# Single and paired changes in a nanobody directed at a DUF4242 protein

The target was a DUF4242 domain-containing protein from the Terrabacteria group. The site addressed by the nanobody (VHH) covered several β-strands and adjoining helix and loop segments, and mixed hydrophobic side chains with acidic ones.

Target sequence: MAEYLVELYLPRADEATAQRREEQARLAAQQVTSEGTLVRYLQSIFVPEEETCFYLYEAASPDAVREAARRAQLPCDRVTEAISRPKGETPY

Starting nanobody sequence: QLQLVESGGGLVQAGGSMRLSCAASRNDDDILFGWHRQAPGKQRELVAKIYKSYIDYADSVKGRFTISRDNTKNTVYLQMNSLKVEDTAVYYCAAMEFGTTGSYWGQGTQVTVSS

Structure prediction before any mutation:
């Protein structure tokens, strides 16, 4: 299982959509997992200064995340694996 | 509470390099860090952001700037190379925590690029 980040556009004034998407993301991941594909919605963050929402998932693959996002009706732009680095500065 | 303190700004010649630092009061993997900048009379803009191995840059700085994080020192860096006069701005470190509603900003550090 690895962590994945989904990045979506959201206008800075639209916190209500952020809240609705969070609930939909949680429910969709539960449904996909109940069907045998391991994916878990963890948390999200709305960054109004960037007009961006980030959704954090734990899943076996990025395809599991894409399926959960599709079920949640998230207009998924990117799915990026988020890997923790060991000690020290690490440019990416 | 999360506190952020920027340092490393100052005066630099065009074409030069400078490294900004952002010291964070906590070392937590669930924090998305960013560098933003605001030139006089302009809106604040995103420069770079980092969350673990996820990194993104504004188009205007791609290939010249590098964001990085040292997890052992609770510090985020912005390495700025090939600096241009248009990079002149106050640079702010920002942090957004997953699982909370808080966002945190430093006081800013001035970067001035002279020709």
């Amino acid at each position: 299982m690895a962590e994945y980040l989904v990045e979506l556009y959201l206008p800075r004034a639209d916190e209500a959509t952020a809240q609705r998407r969070e609930e939909q993301a949680r429910l969709a991941a539960q449904q996909v997992t109940s069907e045998g594909t391991l994916v878990r919605y963890l948390q999200s963050i709305f960054v109004p200064e960037e007009e961006t929402c980030f959704y954090l998932y734990e899943a076996a693959s990025p395809d599991a995340v894409r399926e959960a996002a599709r079920r949640a009706q998230l207009p998924c732009d990117r799915v990026t694996e988020a890997i923790s680095r060991p000690k020290g500065e690490t440019p990416y | 509470q999360l506190q952020l303190v920027e340092s490393g700004g100052g005066l630099v010649q065009a074409g030069g390099s400078m490294r900004l630092s952002c010291a964070a009061s906590r070392n937590d993997d669930d924090i998305l860090f960013g560098w933003h900048r605001q030139a006089p009379g302009k809106q604040r803009e995103l420069v770079a952001k980092i969350y673990k191995s996820y990194i993104d840059y504004a188009d205007s700085v791609k290939g010249r700037f590098t964001i990085s994080r040292d997890n052992t020192k609770n510090t985020v860096y912005l390495q700025m190379n090939s600096l241009k006069v248009e990079d002149t701005a106050v640079y702010y470190c920002a942090a957004m925590e997953f699982g909370t509603t808080g966002s945190y900003w430093g006081q800013g550090t001035q970067v001035t690029v002279s020709s």

All structures and shifts in binding described here were computed from modelled interfaces, and none was measured. Residues were numbered sequentially along each chain, without an antibody numbering scheme.

In the starting model, the binder's CDR2 lay against target residues T80 to S84 and reached E3, L5 and E7. From CDR3, binder F98 sat among target L5, Q43, S44, I45, F54 and L56, while framework residues met target E49, E50 and the C-terminal loop. Each design was made from, and compared with, the best one up to that point, called the baseline.

(1) D29->N, in CDR1, left predicted affinity essentially unchanged. The aspartate had only grazed target S84, and the asparagine made no lasting contact with the target. Elsewhere, binder H36 gained a hydrogen bond and packing with target E50, with no evident net benefit. Position 29 was probably too peripheral for its charge to matter, and the starting sequence remained the baseline.

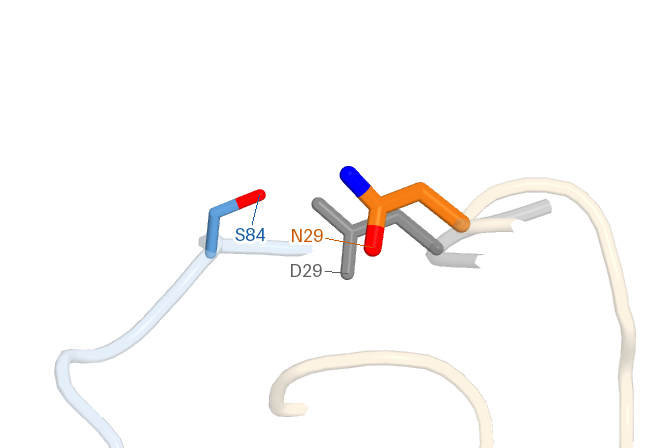
D29->N near target S84, with the old side chain in gray, the new one in orange and the target in blue. In every panel, a dashed line is a polar contact in that particular model; a bond that most other predictions lack is treated as absent in the text.

(2) The design carrying K52->L/D56->E, both in CDR2, was predicted to bind far more weakly. Binder K52 had formed a salt bridge with target E3 and rested against A82, I83 and S84. Binder D56 had paired with target R78, though it also lay near the like-charged E7. The model could not place the variant reliably, so its new contacts were unknown. Leucine cannot form a salt bridge, and glutamate keeps the negative charge on a longer side chain, so either change could have contributed. Neither was kept.

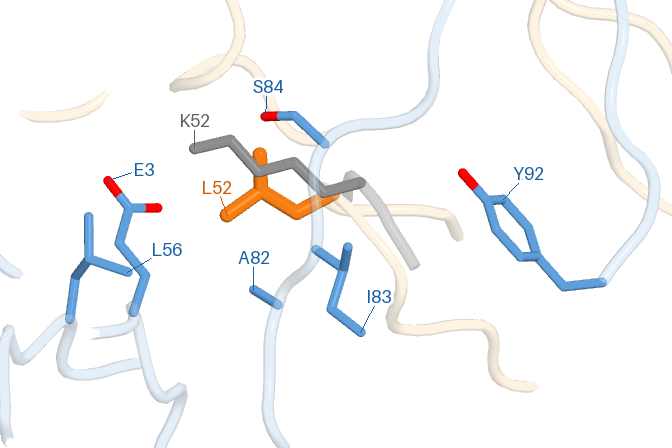
K52->L, with the variant laid onto the baseline pose, beside target E3, A82, I83 and S84.

(3) Y54->T, in CDR2, produced a large predicted loss. The tyrosine had done two jobs, packing against target L5, F54 and T80 while hydrogen-bonding to E7. No dependable pose emerged with threonine. Although it also carries a hydroxyl, its short, branched side chain was probably unable to cover the hydrophobic surface or reach the glutamate. The baseline retained tyrosine.

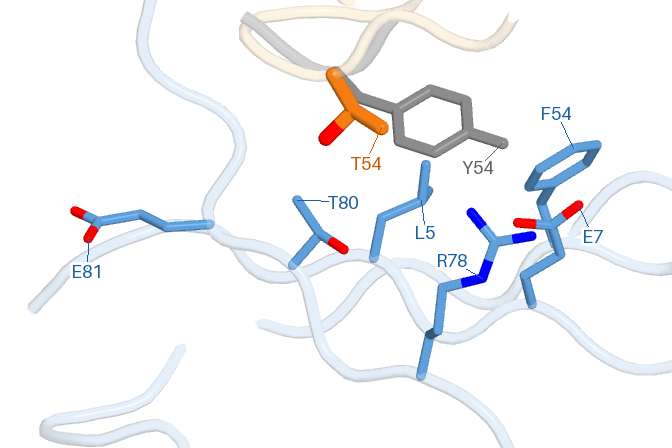
Y54->T, superimposed on the baseline pose, with target L5, E7, F54 and T80.

(4) With K52->W as its only change, the nanobody was less likely to bind, by the model. Its position on the target became uncertain, leaving no new contacts to interpret. Tryptophan offers ample surface for packing near target A82 and I83, but it is much broader than lysine and has no charge to pair with target E3. Either difference might have accounted for the result, and the change was dropped.

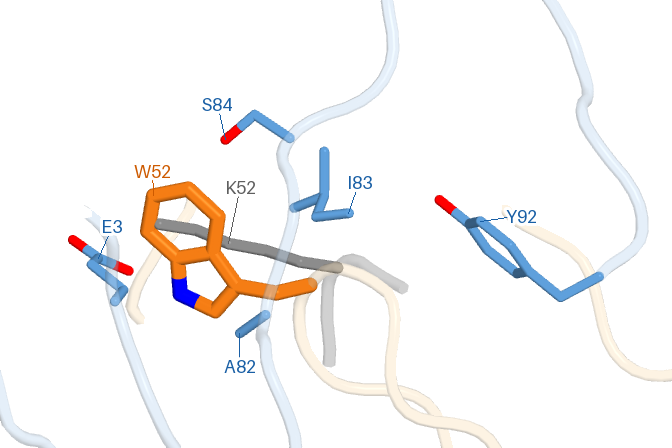
K52->W, placed on the baseline pose, near target E3, A82, I83, S84 and Y92.

(5) D30->F, in CDR1, gave a predicted gain. The aspartate had held a negative charge close to target E3, whereas the phenylalanine packed against target L56. Binder Y51 and K52 also gained packing on target E3, and binder G99 formed a backbone-to-backbone hydrogen bond with target S44. Relief of charge repulsion and the added hydrophobic contact were both plausible causes, which this design could not separate. It became the baseline.

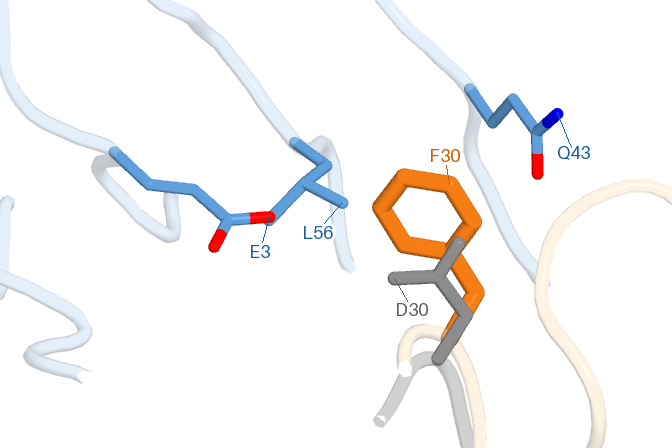
D30->F with target E3, Q43 and L56.

(6) Predicted affinity decreased sharply with K52->W/S53->Y. Binder S53 had tied CDR2 to a target strand through hydrogen bonds to the backbone of E81 and I83, including one between the two main chains. Binder K52 had supplied its salt bridge to target E3. The variant had no trustworthy pose. Two adjacent aromatic rings may have prevented this close approach, but their shares were unclear because K52->W had been tested alone only on the earlier baseline. The pair was discarded.

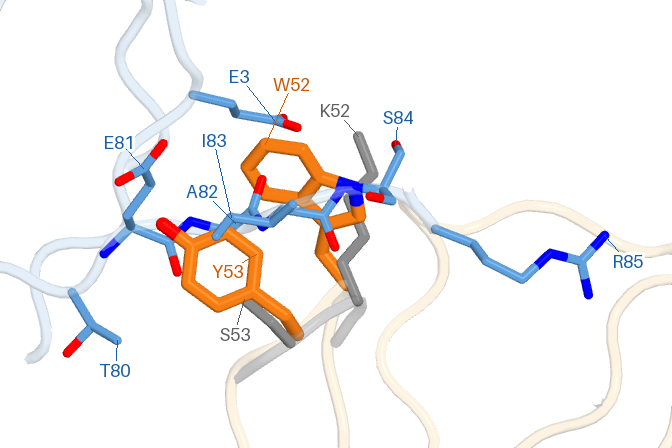
K52->W/S53->Y, overlaid on the baseline pose, with target E3 and T80 to R85.

(7) S103->A, in CDR3, was expected to enhance affinity. The serine had made no consistent target contact, while the alanine hydrogen-bonded through its backbone to target E49. In addition, binder G102 gained a main-chain hydrogen bond with target F46, and binder W105 gained a hydrogen bond to target E49. Since none of these involved the new methyl group, the benefit probably came from how the loop settled against the target. The change was carried forward with F30.

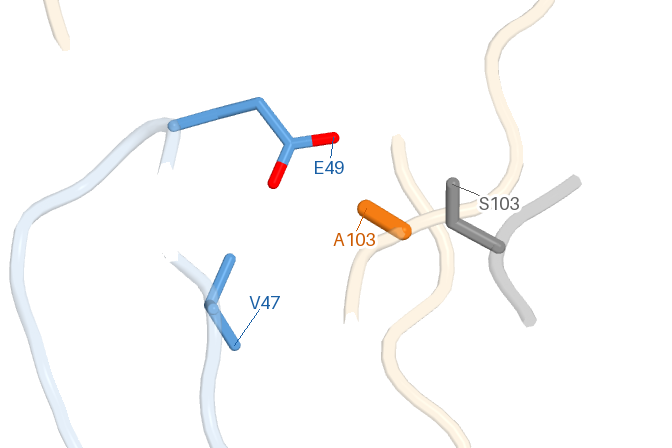
S103->A beside target V47 and E49.

(8) A design combining F30->K/E97->V, in CDR1 and CDR3 respectively, was predicted to bind more tightly. Binder position 30 exchanged its packing on target L56 for a salt bridge with target E3, putting a complementary charge where the starting design had a like one. Binder residue 97 only brushed target I45, as either glutamate or valine. The salt bridge was the more visible explanation, but removing a negative charge near an acidic site could also have helped, and neither change was tested alone. Both joined A103 in the new baseline.

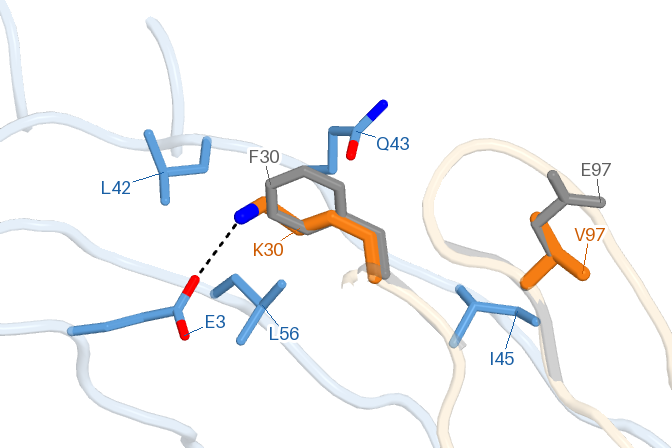
F30->K/E97->V with target E3, Q43, I45 and L56.

(9) T100->I, in CDR3, led to a predicted loss. The threonine had lightly touched target S44, I45 and F46, and the isoleucine stayed in similarly faint contact with S44 and I45. The more hydrophobic side chain thus found no firm packing, and binder Y51 lost its packing on target E3. The local contacts did not clearly explain the outcome. The baseline was unchanged.

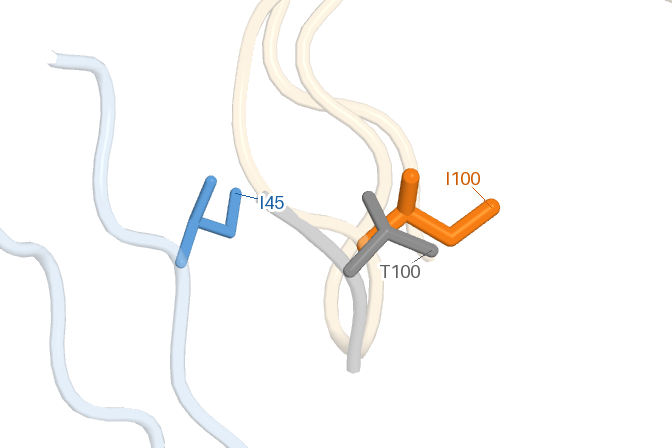
T100->I near target I45.

(10) The CDR3 pair M96->H/A103->E was expected to reduce affinity. Binder M96 had packed against target I45 and V47; histidine kept only the V47 packing and added a hydrogen bond to target E49. Binder A103 only skimmed target V47 and E49 in this baseline, and glutamate there brought a like charge close to E49. Contacts shifted elsewhere too: binder K49 gained a salt bridge with target E50, while binder H36 lost its hydrogen bond to that residue and binder T101 lost its packing on target F46 and P48. Repulsion and poorer CDR3 packing may have outweighed the additions, although neither change could be blamed individually. Both were set aside.

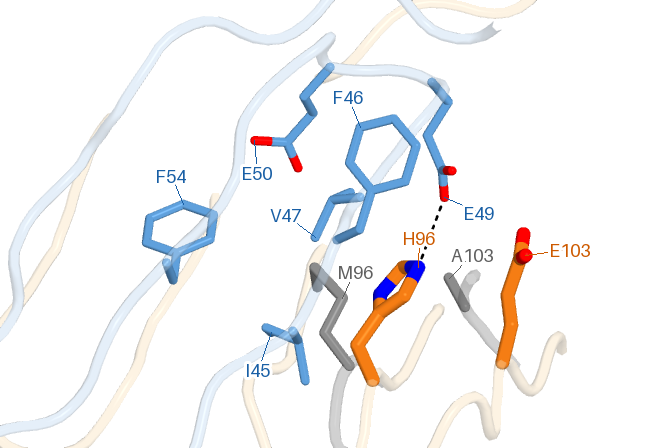
M96->H/A103->E with target I45, F46, V47, E49 and E50.

(11) Y54->W made the nanobody less likely to bind, by the model. Tryptophan preserved the packing against target L5 and T80 but not the hydrogen bond to E7, and binder Y51 no longer packed against target E3. Together with design 3, this suggested that the position needed both an aromatic ring and a suitably placed hydroxyl. Tyrosine was retained.

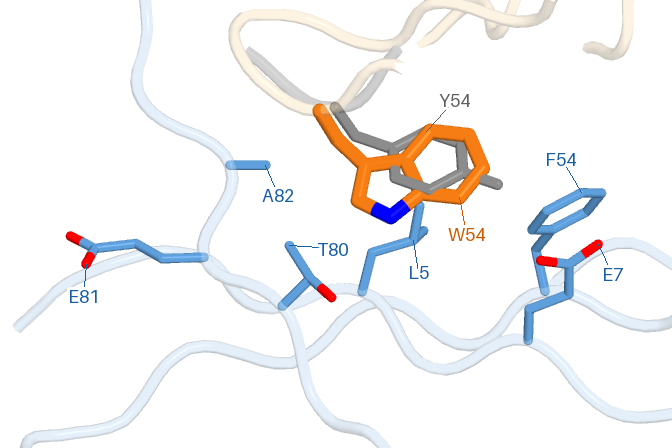
Y54->W among target L5, E7, F54 and T80.

(12) With V97->Y, in CDR3, predicted affinity decreased. The valine had been at the fringe of target I45, and the larger tyrosine made only glancing contact with S44 and I45. Binder T100 gained a main-chain hydrogen bond with target F46, binder Y51 traded packing on target E3 for L5, and binder S68 lost its packing on target P91. These mixed shifts offered no clear cause. Valine stayed in the baseline.

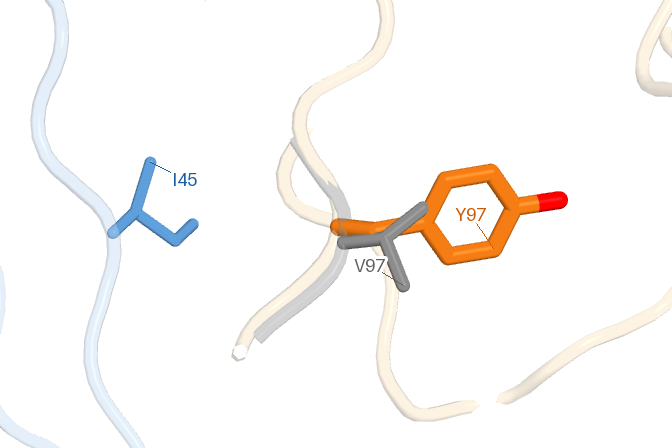
V97->Y next to target I45.

(13) Y51->L/S53->E, in CDR2, resulted in a large predicted loss. Binder Y51 had hydrogen-bonded to target E3 and packed against E3, L56 and A82, while binder S53 had held the target backbone at E81 and I83. The model found no convincing placement for the variant. Leucine lacks the ring and hydroxyl, and glutamate would add length and charge at a close backbone contact, so both were plausible causes. Neither was adopted.

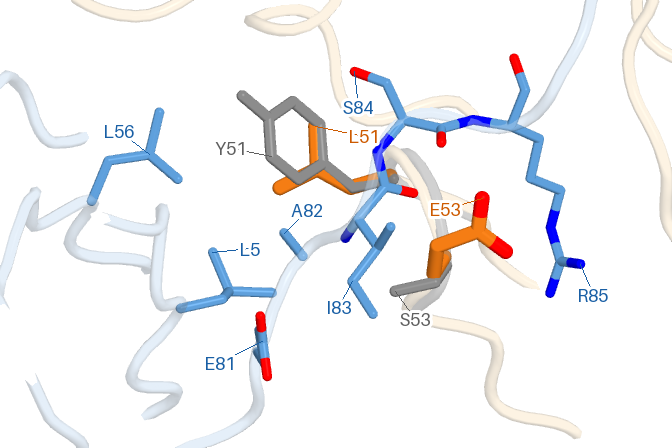
Y51->L/S53->E, laid onto the baseline pose, with target L5, L56, E81, A82 and I83.

(14) The single change S53->F yielded a design predicted to bind more weakly. Phenylalanine packed against target A82 and I83, but the serine's hydrogen bonds to E81 and I83 gave way to a main-chain bond with A82. Packing on target A82 also passed from binder K52 to binder Y54. The ring appeared to shift CDR2 along the target strand into a less favorable arrangement, and serine was kept.

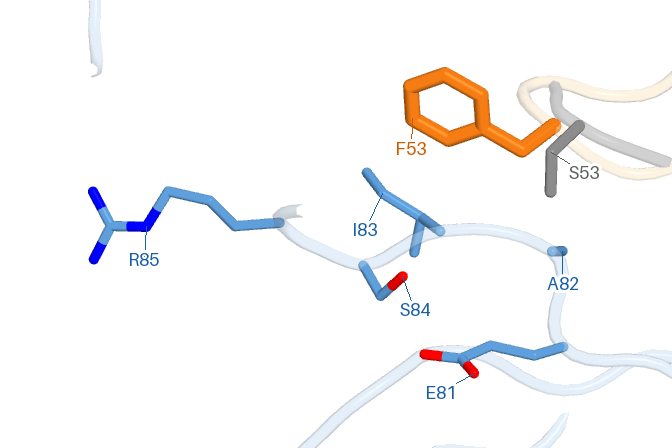
S53->F against target residues E81 to R85.

(15) A103->F, in CDR3, was expected to reduce affinity greatly. The ring packed against target V47, which alanine had hardly reached. However, binder G99 lost its backbone hydrogen bond with target S44, and binder T101 and Y51 lost their packing on target F46 and E3, respectively. A bulky residue here probably displaced the loop, an interpretation consistent with the alanine in design 7 and the glutamate in design 10. The change was not carried forward.

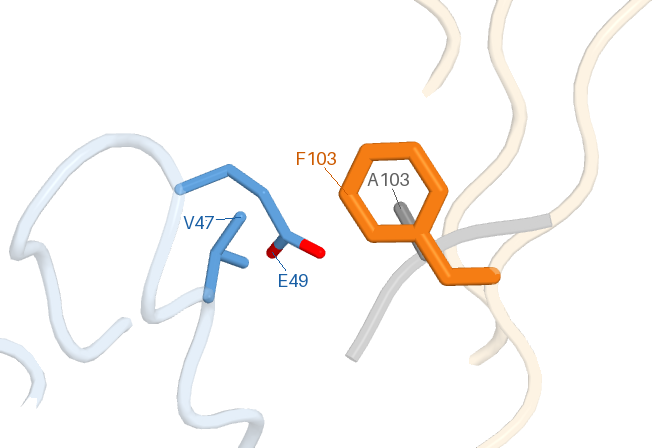
A103->F beside target V47 and E49.

(16) Y51->M, in CDR2, left the nanobody far less likely to bind, by the model. Methionine maintained contact with target L56 but gave up the hydrogen bond to E3 and the packing on E3 and A82. The effect spread to its neighbors: binder K52 lost its packing on target A82, and binder S53 lost hydrogen bonds to the backbone of target E81 and I83. The tyrosine therefore seemed to help position CDR2 as well as making its own contacts, and it remained in place.

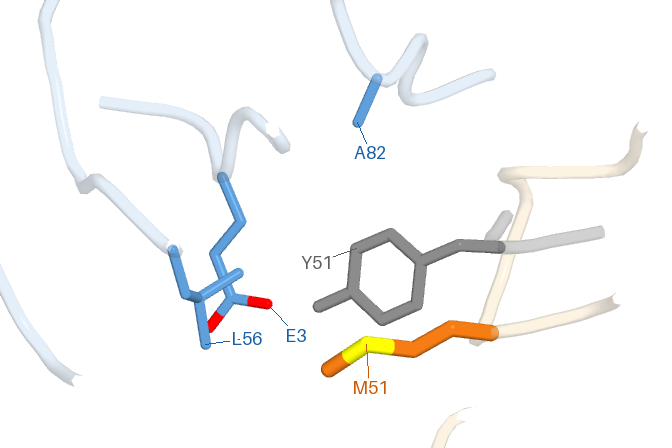
Y51->M with target E3, L56 and A82.

(17) K52->R, in CDR2, brought a large predicted loss. Arginine reproduced the lysine's salt bridge with target E3 and its packing on A82, I83 and S84. The differences lay elsewhere, where binder K49 lost packing on target F54 and binder T72 on target K87. These did not readily explain the size of the effect, but conserving the charge was evidently insufficient in the model. The baseline kept lysine.

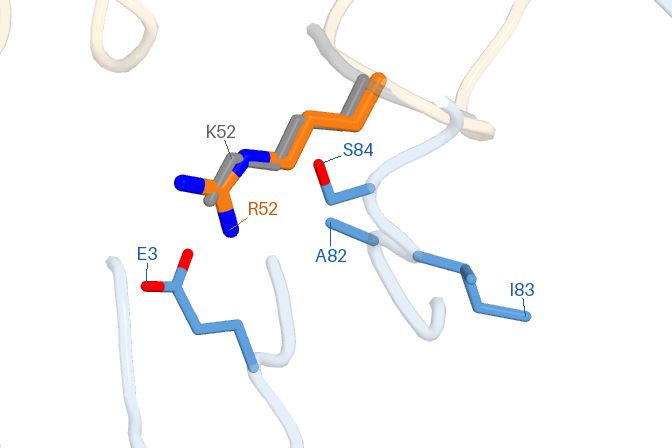
K52->R with target E3, A82, I83 and S84.

The best design overall was design 8, which differed from the start by D30->K/E97->V/S103->A. It was predicted to bind far more tightly than the starting nanobody, although confidence in its modelled interface was only moderate.

Final nanobody sequence: QLQLVESGGGLVQAGGSMRLSCAASRNDDKILFGWHRQAPGKQRELVAKIYKSYIDYADSVKGRFTISRDNTKNTVYLQMNSLKVEDTAVYYCAAMVFGTTGAYWGQGTQVTVSS

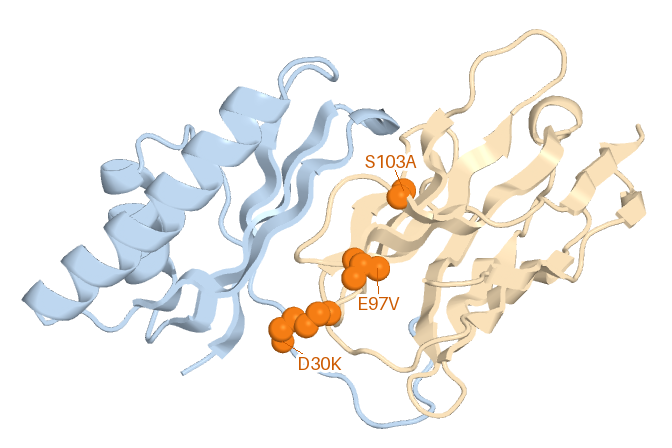
The final complex, with the target in pale blue, the binder in pale orange and the side chains that differ from the start as orange spheres.

Taken together, the predictions favored a binder that kept its CDR2 core intact. This meant tyrosines at 51 and 54, each combining hydrophobic packing with a hydrogen bond to a target glutamate (E3 and E7, respectively). It also meant lysine at 52 facing target E3, and a small serine at 53 bonded to the target backbone. Every design that altered these four positions gave a predicted loss, even when the change was conservative. At binder position 30, the model preferred phenylalanine to aspartate, and did better still with lysine when valine at 97 accompanied it.

In CDR3, the predictions favored a loop lying close along target S44 to P48, with backbone hydrogen bonds from binder G99 and G102 and a small alanine at 103. Binder M96 and F98 covered the hydrophobic surface around target I45, and binder H36, K49 and W105 engaged target E50, E7 and E49, respectively, although none of these five was varied alone. The features to avoid, by the model, were acidic side chains near target E3 and probably E49, bulky residues at binder positions 53 and 103, and larger side chains at 97 or 100 that found no firm packing.